# A nanobody against a trigger factor domain

The target is a trigger factor C-terminal domain-containing protein from Candidatus Roizmanbacteria.

Target sequence: MTDQNLAANNIADEKLLEEFVDRLIKEKNSPYVKDENRNEVKKMLLDDVADAINRKLVAQLTDKQVDELNVLLEKKVADEELNGFFKKNINNLDQIIAQALTDFRAGYLTVSYQPKKDDSDLPPPAPVNK

Starting nanobody, numbered sequentially rather than by an antibody scheme: QVQLVESGGGLVQPGGSLRLSCAASGFTIGKYEFYWVRQAPGKGPEWLSHMGVLGTRIKYTDSVKGRFTISRDNAKNTLYLQMNSLKPDDTAVYYCVAGGAANLGLKYWGQGTQVTVSS

Folding the sequences together gives this model.
């Protein structure tokens, strides 16, 4: 788990997120997740969850508040100051985080394994998971 | 109206460098995640780099790690891809992609810019 300015990690309990991800892996029961790669999959999912929470938090901000956030990020302020910024500027912060986790779970559990299309001249869609 | 416009592509010799730009209009780049994607003729798309919405969670695919650097300039509302030590295999159309905004995760694509690495 990275310790750099990950507001999701400081706002949401890291142990809670690990339990959330462990439950997702069990619920999905993907044939691609094996004992040998489970820790790597968990690390990837924790990173993706942090990104999903951050997306939801930033989506609550006005453009002016995003400008303020960018100043804090450029100064590389401590995680506590970033958490304080989100708590100050987002009403119902806990509900927003819970919604991000709910949306992440829904997306992760419903990702279908489908045949690839390889005939498009168009740019590909954005990846669901990296 | 949201628009992403790539620029900075061109012809370069192996070992050379290029910096691609992706200028955003109609939205603030600090609200979105960004990707660089390339597609070579006859090949599937390759997702090269990802920048999280805070600009601090950055990932690269192995083929470009150490050679390519994603960055952004919030004041200019522009995303960059610095490409060093270019190889002929880097020849492709390069796209910037914005995603992850709000509930829908809307995805916007630039028109692409051609990079050709040849002697």
């Amino acid at each position: 788990m990275t310790d750099q300015n990950l507001a999701a990690n400081n706002i949401a309990d890291e142990k809670l997120l690990e339990e959330f991800v462990d439950r997702l892996i069990k619920e999905k029961n993907s044939p691609y997740v094996k004992d040998e790669n489970r820790n790597e999959v968990k690390k990837m999912l924790l990173d993706d969850v942090a990104d999903a929470i951050n997306r939801k938090l930033v989506a609550q901000l006005t453009d002016k508040q995003v400008d303020e956030l960018n100043v804090l990020l450029e100064k590389k302020v401590a995680d506590e100051e970033l958490n304080g910024f989100f708590k100050k500027n987002i009403n119902n912060l806990d509900q927003i985080i819970a919604q991000a986790l709910t949306d992440f779970r829904a997306g992760y559990l419903t990702v279908s394994y489908q045949p690839k299309k390889d005939d498009s001249d168009l740019p590909p869609p954005a990846p669901v998971n990296k | 109206q949201v628009q992403l416009v790539e620029s900075g592509g061109g012809l370069v010799q192996p070992g050379g460098s290029l910096r691609l730009s992706c200028a955003a209009s109609g939205f603030t780049i600090g609200k979105y995640e960004f990707y660089w994607v390339r597609q070579a003729p006859g090949k599937g798309p390759e997702w090269l780099s990802h920048m999280g919405v805070l600009g601090t969670r950055i990932k690269y695919t192995d083929s470009v790690k150490g050679r390519f650097t994603i960055s952004r300039d919030n004041a200019k509302n522009t995303l960059y891809l610095q490409m060093n030590s270019l190889k002929p295999d880097d020849t492709a159309v390069y796209y910037c992609v914005a995603g992850g905004a709000a509930n829908l995760g809307l995805k916007y694509w630039g028109q692409g810019t051609q990079v050709t690495v040849s002697s």

All structures and binding changes here are computed predictions, not measurements.

## The central helix and its surroundings

What happens when the binder's CDR3 takes the replacement asparagine 103 to aspartate? Computed binding goes up, and this becomes the best design so far. Asparagine has no lasting contact, whereas aspartate, in a shifted pose, forms a salt bridge with target Arg55. Pairing opposite charges probably explains the gain.

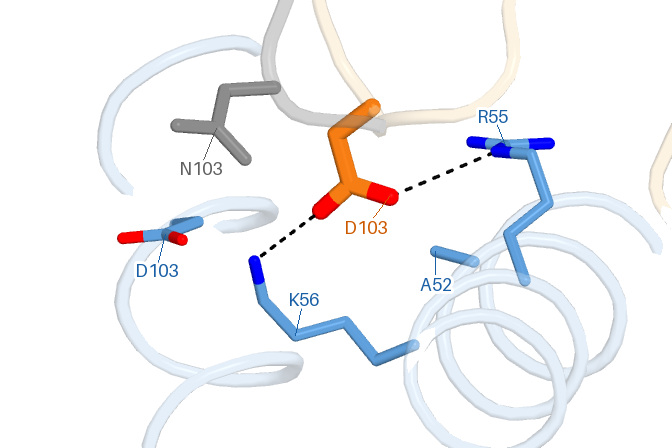
Asparagine 103 to aspartate near target Arg55 and Lys56, with the old side chain gray, the new one orange and target residues blue. Dashes in these pictures mark polar contacts in a single prediction; the text goes by what most predictions agree on, which may be fewer bonds.

What does phenylalanine 34 to leucine do in CDR1? Computed binding goes down, so Phe34 stays. Neither side chain steadily touches the target, but the pose moves, separating binder Thr56 from target Asn9 and binder Arg57 from target Ala50. The ring may support the loops from within.

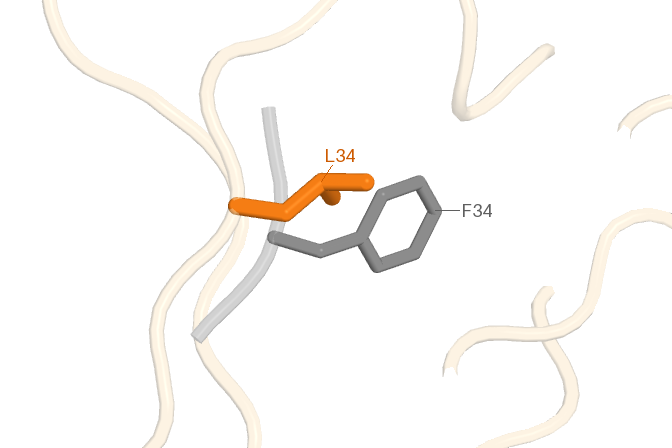
Phenylalanine 34 to leucine, with no target residue close enough to draw.

How does a design combining glycine 30 to serine, valine 53 to isoleucine and aspartate 103 to asparagine fare? Computed binding falls, and no reliable pose emerges. Previously, Gly30 grazes target Val58 and Val66, while Val53 rests against target Asn54, Arg55 and Val58. The design enlarges both and removes the charge facing Arg55, so blame cannot be divided.

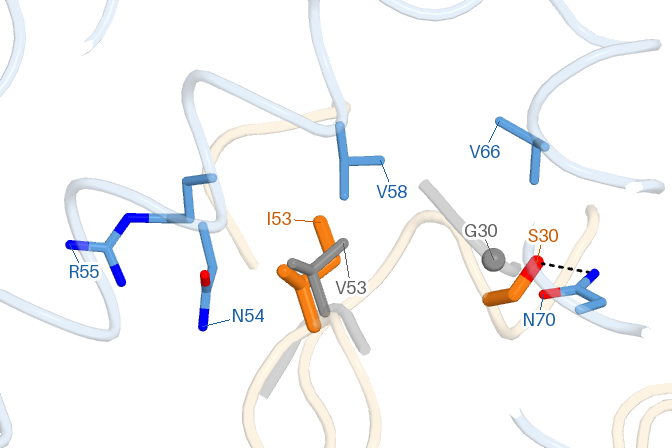
Valine 53 to isoleucine and glycine 30 to serine near target Asn54, Arg55, Val58 and Val66.

What about valine 53 to glutamine alone, in CDR2? Computed binding drops sharply, leaving the pose uncertain. Valine's snug place against the target helix probably favors a compact, nonpolar side chain over a longer, polar one.

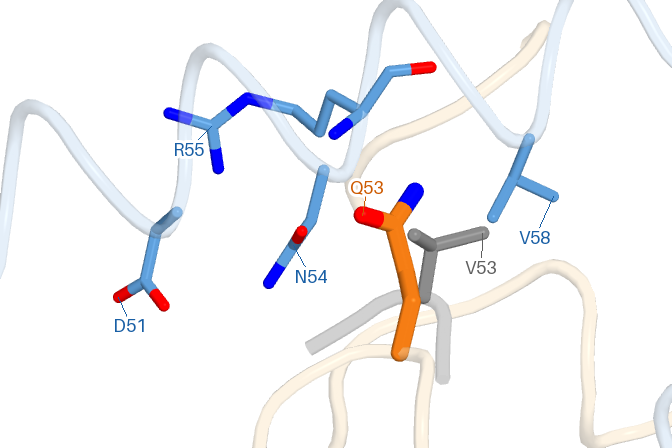
Valine 53 to glutamine near target Asp51, Asn54, Arg55 and Val58.

What follows from threonine 56 to valine? Computed binding goes down. Valine has threonine's shape but no hydroxyl; the hydrogen bond to target Asn9 disappears, and it only brushes target Gln4 and Asn5. The pose also shifts, taking binder Arg57 off target Ala50. Polarity may help beside this loop.

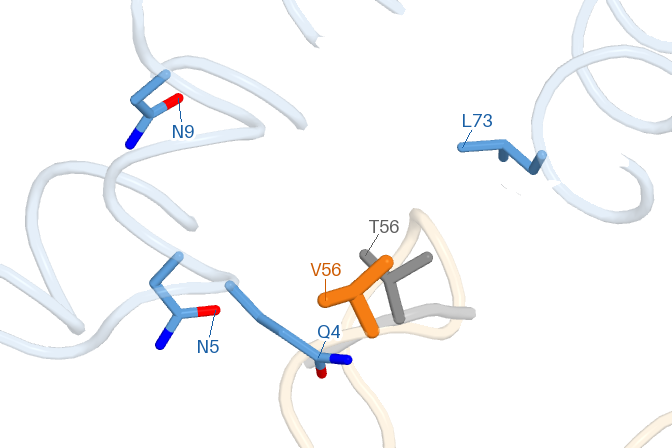
Threonine 56 to valine near target Gln4, Asn5 and Asn9.

How does glycine 30 to asparagine fare? Computed binding falls steeply, with no dependable pose. Glycine lies close to target Val58 and Val66, so a side chain may crowd them or disturb the CDR1 backbone.

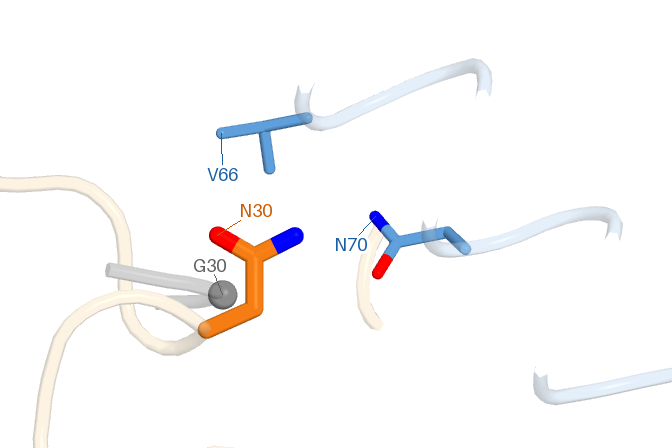
Glycine 30 to asparagine near target Val66 and Asn70.

What comes of glycine 30 to aspartate, glycine 52 to arginine and tyrosine 108 to lysine together? Computed binding goes far down, and the binder cannot be placed confidently. Beforehand, Gly52 just reaches target Asp51 and Tyr108 has no steady partner. Losing Gly30 again is a plausible cause, though not an isolated one.

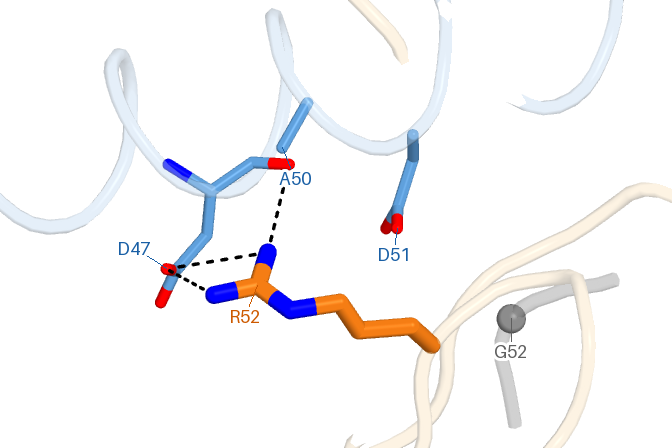
Glycine 52 to arginine near target Asp47, Ala50 and Asp51.

And glycine 52 to asparagine by itself? Computed binding rises, and the replacement is kept. A glancing contact with target Asp51 becomes a hydrogen bond, a natural pairing of amide and carboxylate. As the pose shifts, binder Arg57 gains a salt bridge to target Asp48 but leaves Ala50. Binder Lys31 and Thr56 lose their bonds to target Asp63 and Asn9, so neither bond appears essential.

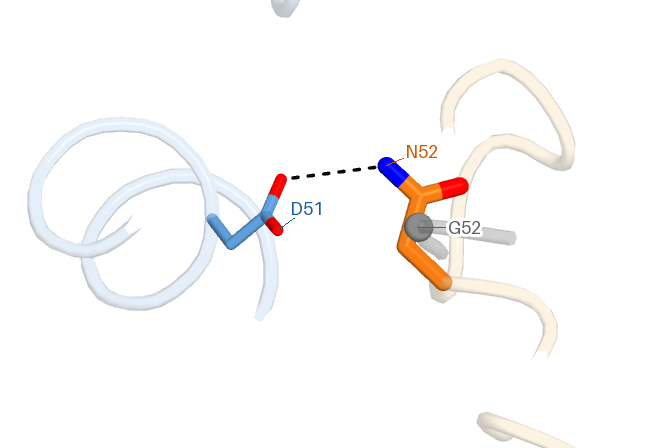
Glycine 52 to asparagine beside target Asp51.

## The interface edges and CDR3

What is the effect of isoleucine 58 to lysine, glycine 99 to alanine and lysine 107 to leucine? Computed binding goes up, and all three are carried forward. None of the old residues holds a contact, and of the new ones only Lys58 does, through a backbone hydrogen bond to target Asn5. Elsewhere, binder Lys31 trades target Val58 for Asp63, binder Lys59 pairs with target Asp48, and binder Leu104 settles against target Arg55. The benefit may be indirect.

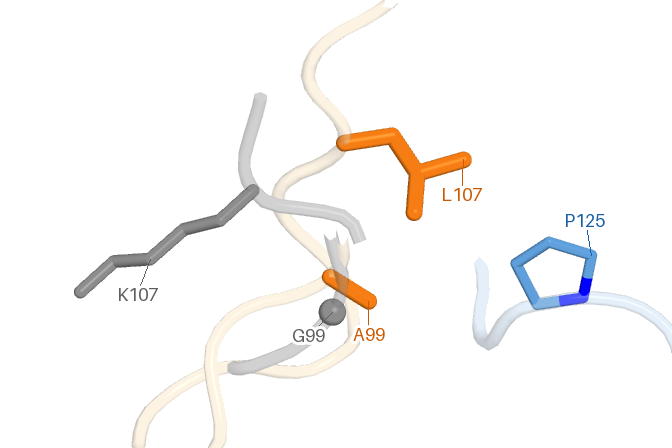
Lysine 107 to leucine and glycine 99 to alanine, with target Pro125.

What does leucine 106 to isoleucine do? Computed binding holds about level, and Leu106 stays. Neither isomer engages the target steadily. Binder Lys31 loses its salt bridge to target Asp63 at no evident cost.

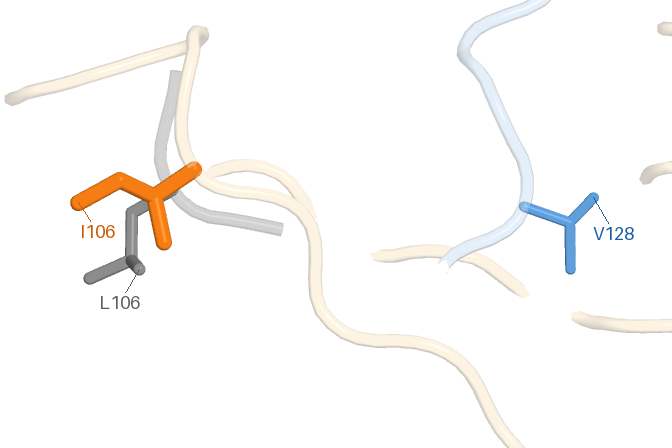
Leucine 106 to isoleucine near target Val128.

How do lysine 31 to phenylalanine, tyrosine 35 to phenylalanine and lysine 58 to serine fare together? Computed binding plunges, and no trustworthy pose results. Lys31 otherwise hydrogen-bonds to the backbone of target Leu61, pairs with Asp63 and leans on Val66; phenylalanine cannot supply those polar bonds. Tyr35 only skims target Pro123, and Lys58 bonds through backbone, making position 31 the likeliest, though unproven, cause.

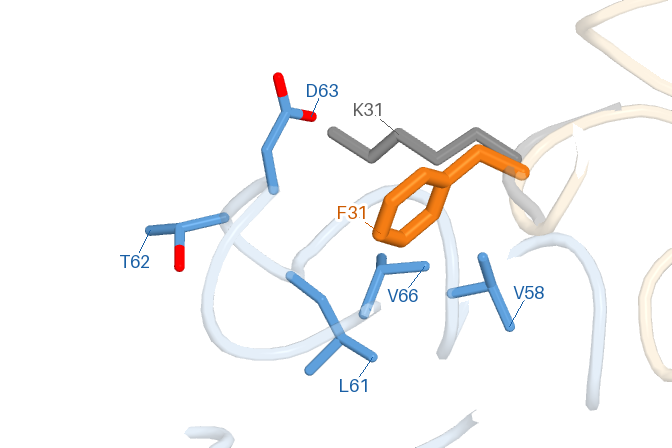
Lysine 31 to phenylalanine, laid onto the earlier pose near target Leu61, Asp63 and Val66.

What about threonine 56 to leucine, leucine 104 to histidine and leucine 107 to methionine? Computed binding declines. Position 56 exchanges a backbone hydrogen bond with target Leu6 for packing against Leu73, and position 104 leaves target Arg55. Binder Met107, Lys31 and His50 gain contacts with target Pro125, Val58 and Leu122, respectively. The added packing apparently fails to repay the losses.

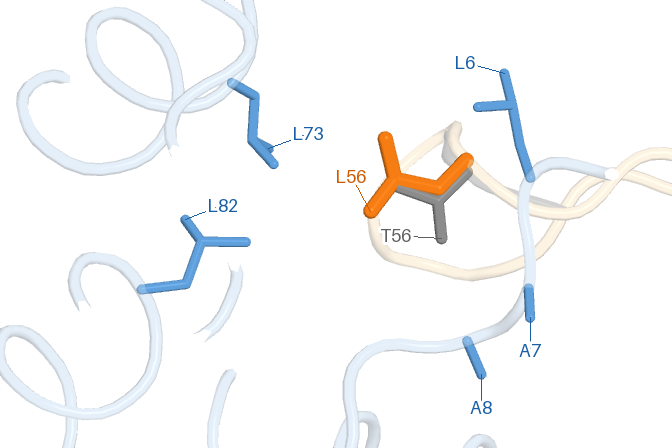
Threonine 56 to leucine near target Leu6, Ala7, Ala8 and Leu73.

## CDR1 and CDR2 against the helices

What happens with threonine 28 to aspartate, lysine 31 to arginine and valine 53 to threonine? Computed binding goes down sharply. Arg31 adds backbone partners in target Val58 and Thr62, but Thr53 keeps only Val58 of valine's contacts. Thr28 skims target Asp63 and Val66, whereas Asp28 bonds to Asn70 and approaches the like-charged Asp67. Binder Arg57 also loses target Asp48, and binder Ala101 leaves target Arg55. Repulsion and poorer packing may both contribute.

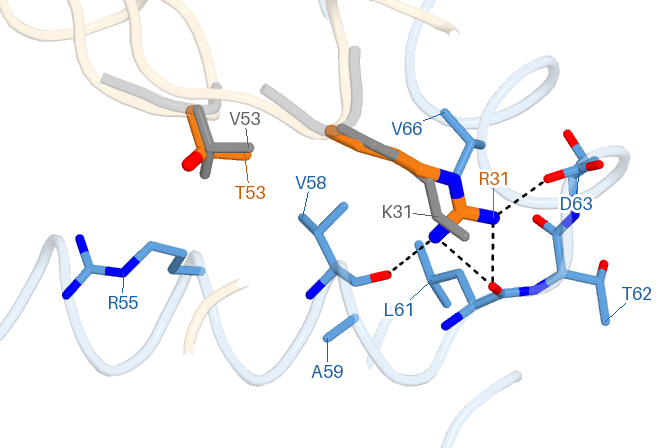
Lysine 31 to arginine and valine 53 to threonine near target Arg55, Val58, Leu61 and Asp63.

How does a design with leucine 54 to phenylalanine, arginine 57 to valine and lysine 58 to arginine compare? Computed binding is far lower. In a shifted pose, Phe54 extends leucine's contacts with target Asn54 and Leu73 to Asn9, Val58, Leu69 and Phe86. However, Val57 forfeits the salt bridges to target Asp48 and Asp51, position 58 loses its bond to target Asn5, and binder Leu104 leaves target Arg55. The lost charge pairs plausibly outweigh the extra packing.

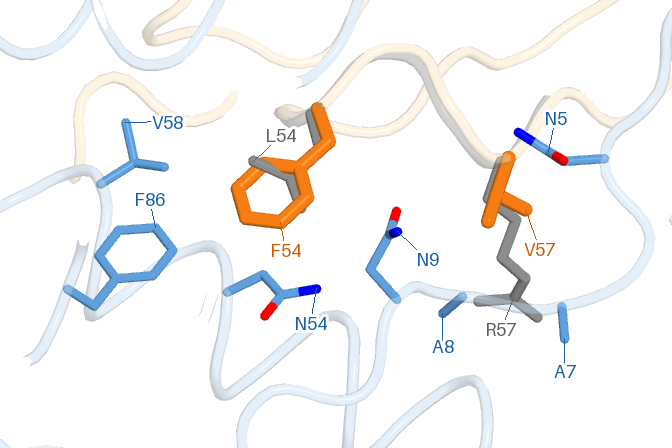
Leucine 54 to phenylalanine and arginine 57 to valine near target Asn5, Asn54, Val58 and Phe86.

What does the reversion lysine 58 to isoleucine do? Computed binding scarcely changes, and Lys58 is retained. The bond to target Asn5 goes, as do the salt bridges from binder Lys31 and Lys59, while Lys31 regains target Val58. This suggests the earlier three-part gain owes more to Ala99, Leu107 or both.

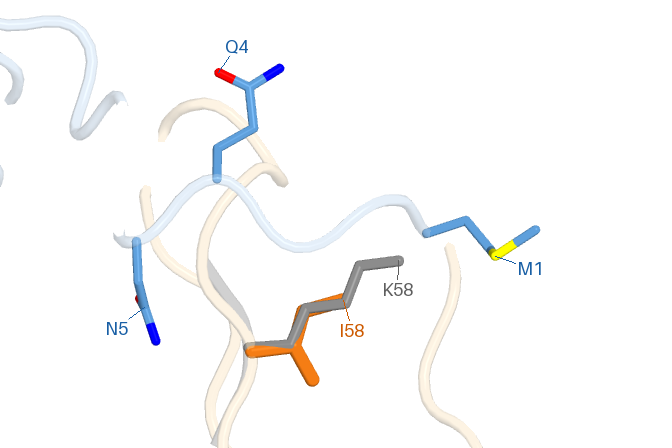
Lysine 58 to isoleucine near target Met1, Gln4 and Asn5.

What about lysine 31 to tryptophan? Computed binding falls a long way, with no convincing pose. Since the salt bridge to target Asp63 seems dispensable, the trouble more likely lies in the ring's bulk or the lost bond to the backbone of target Leu61.

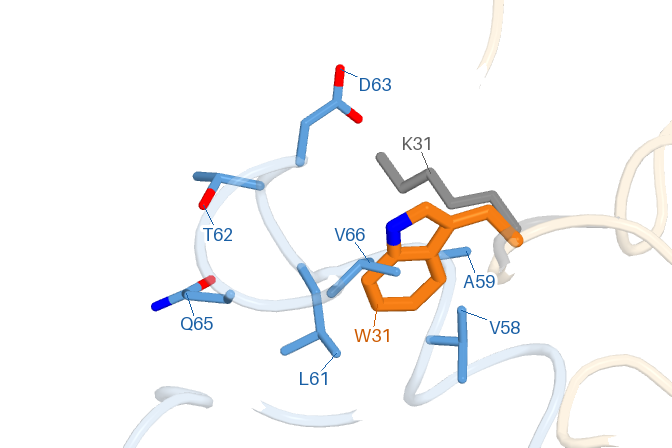
Lysine 31 to tryptophan, laid onto the earlier pose near target Leu61, Asp63 and Val66.

## CDR3 and the Arg55 region

What follows from glycine 105 to alanine? Computed binding is essentially unchanged, and Gly105 stays. Neither residue has a lasting target contact, and the extra methyl group seems tolerated.

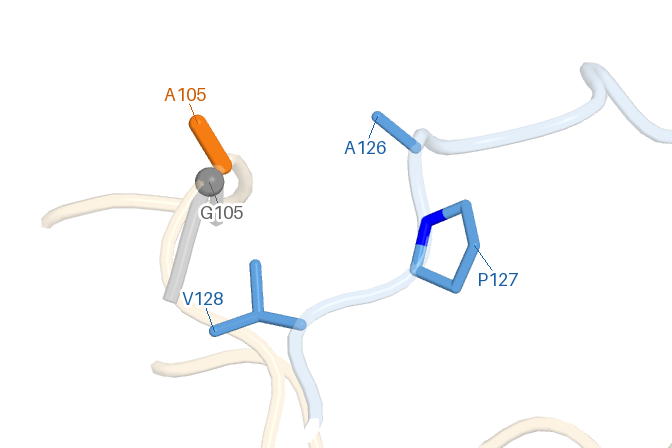
Glycine 105 to alanine near target Ala126, Pro127 and Val128.

And glutamate 33 to isoleucine in CDR1? Computed binding drops heavily. Glutamate lies against target Arg55 and forms a salt bridge with it, while isoleucine hardly reaches it. The pose moves, and binder Ala101 loses Arg55 too, suggesting that this charge pair anchors the interface.

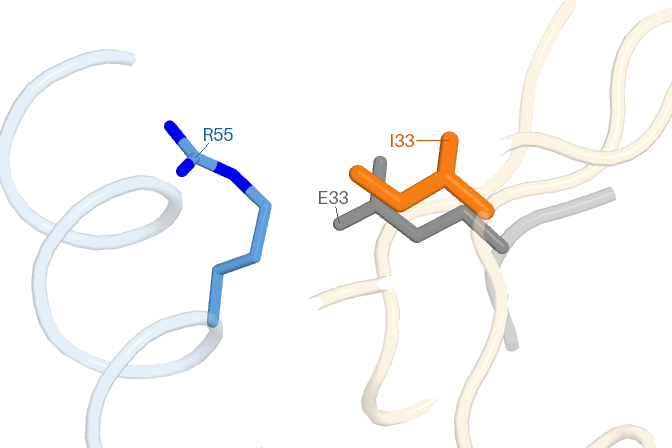
Glutamate 33 to isoleucine beside target Arg55.

## What the target wants

The best design overall carries Asn52, Lys58, Ala99, Asp103 and Leu107. Its predicted binding is far above the starting nanobody's, and its modelled interface is confident.

Final sequence: QVQLVESGGGLVQPGGSLRLSCAASGFTIGKYEFYWVRQAPGKGPEWLSHMNVLGTRKKYTDSVKGRFTISRDNAKNTLYLQMNSLKPDDTAVYYCVAAGAADLGLLYWGQGTQVTVSS

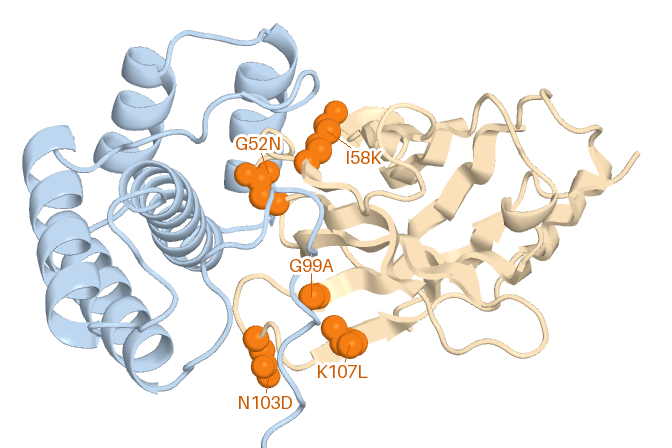
The final complex, with the target pale blue, the binder pale orange and side chains that differ from the start as orange spheres.

The predictions favor matching the charges along the target's central helix. Target Arg55 wants an acid at binder position 33, with Ala101 and Leu104 packed alongside. Asp103 helps when introduced, although its salt bridge is not among the final contacts. Target Asp48 and Asp51 suit the binder's basic Arg57, and Asp51 also takes a hydrogen bond from Asn52.

Around target Val58 and Val66, the predictions favor glycine at binder position 30, a slender lysine at 31 and a compact, nonpolar valine at 53. They also favor keeping the binder's Phe34 and Thr56, while positions 58, 105 and 106 tolerate the single replacements tried. They argue against side chains at 30, aromatic rings at 31, polar residues at 53, and trading the central salt bridges for more hydrophobic contact.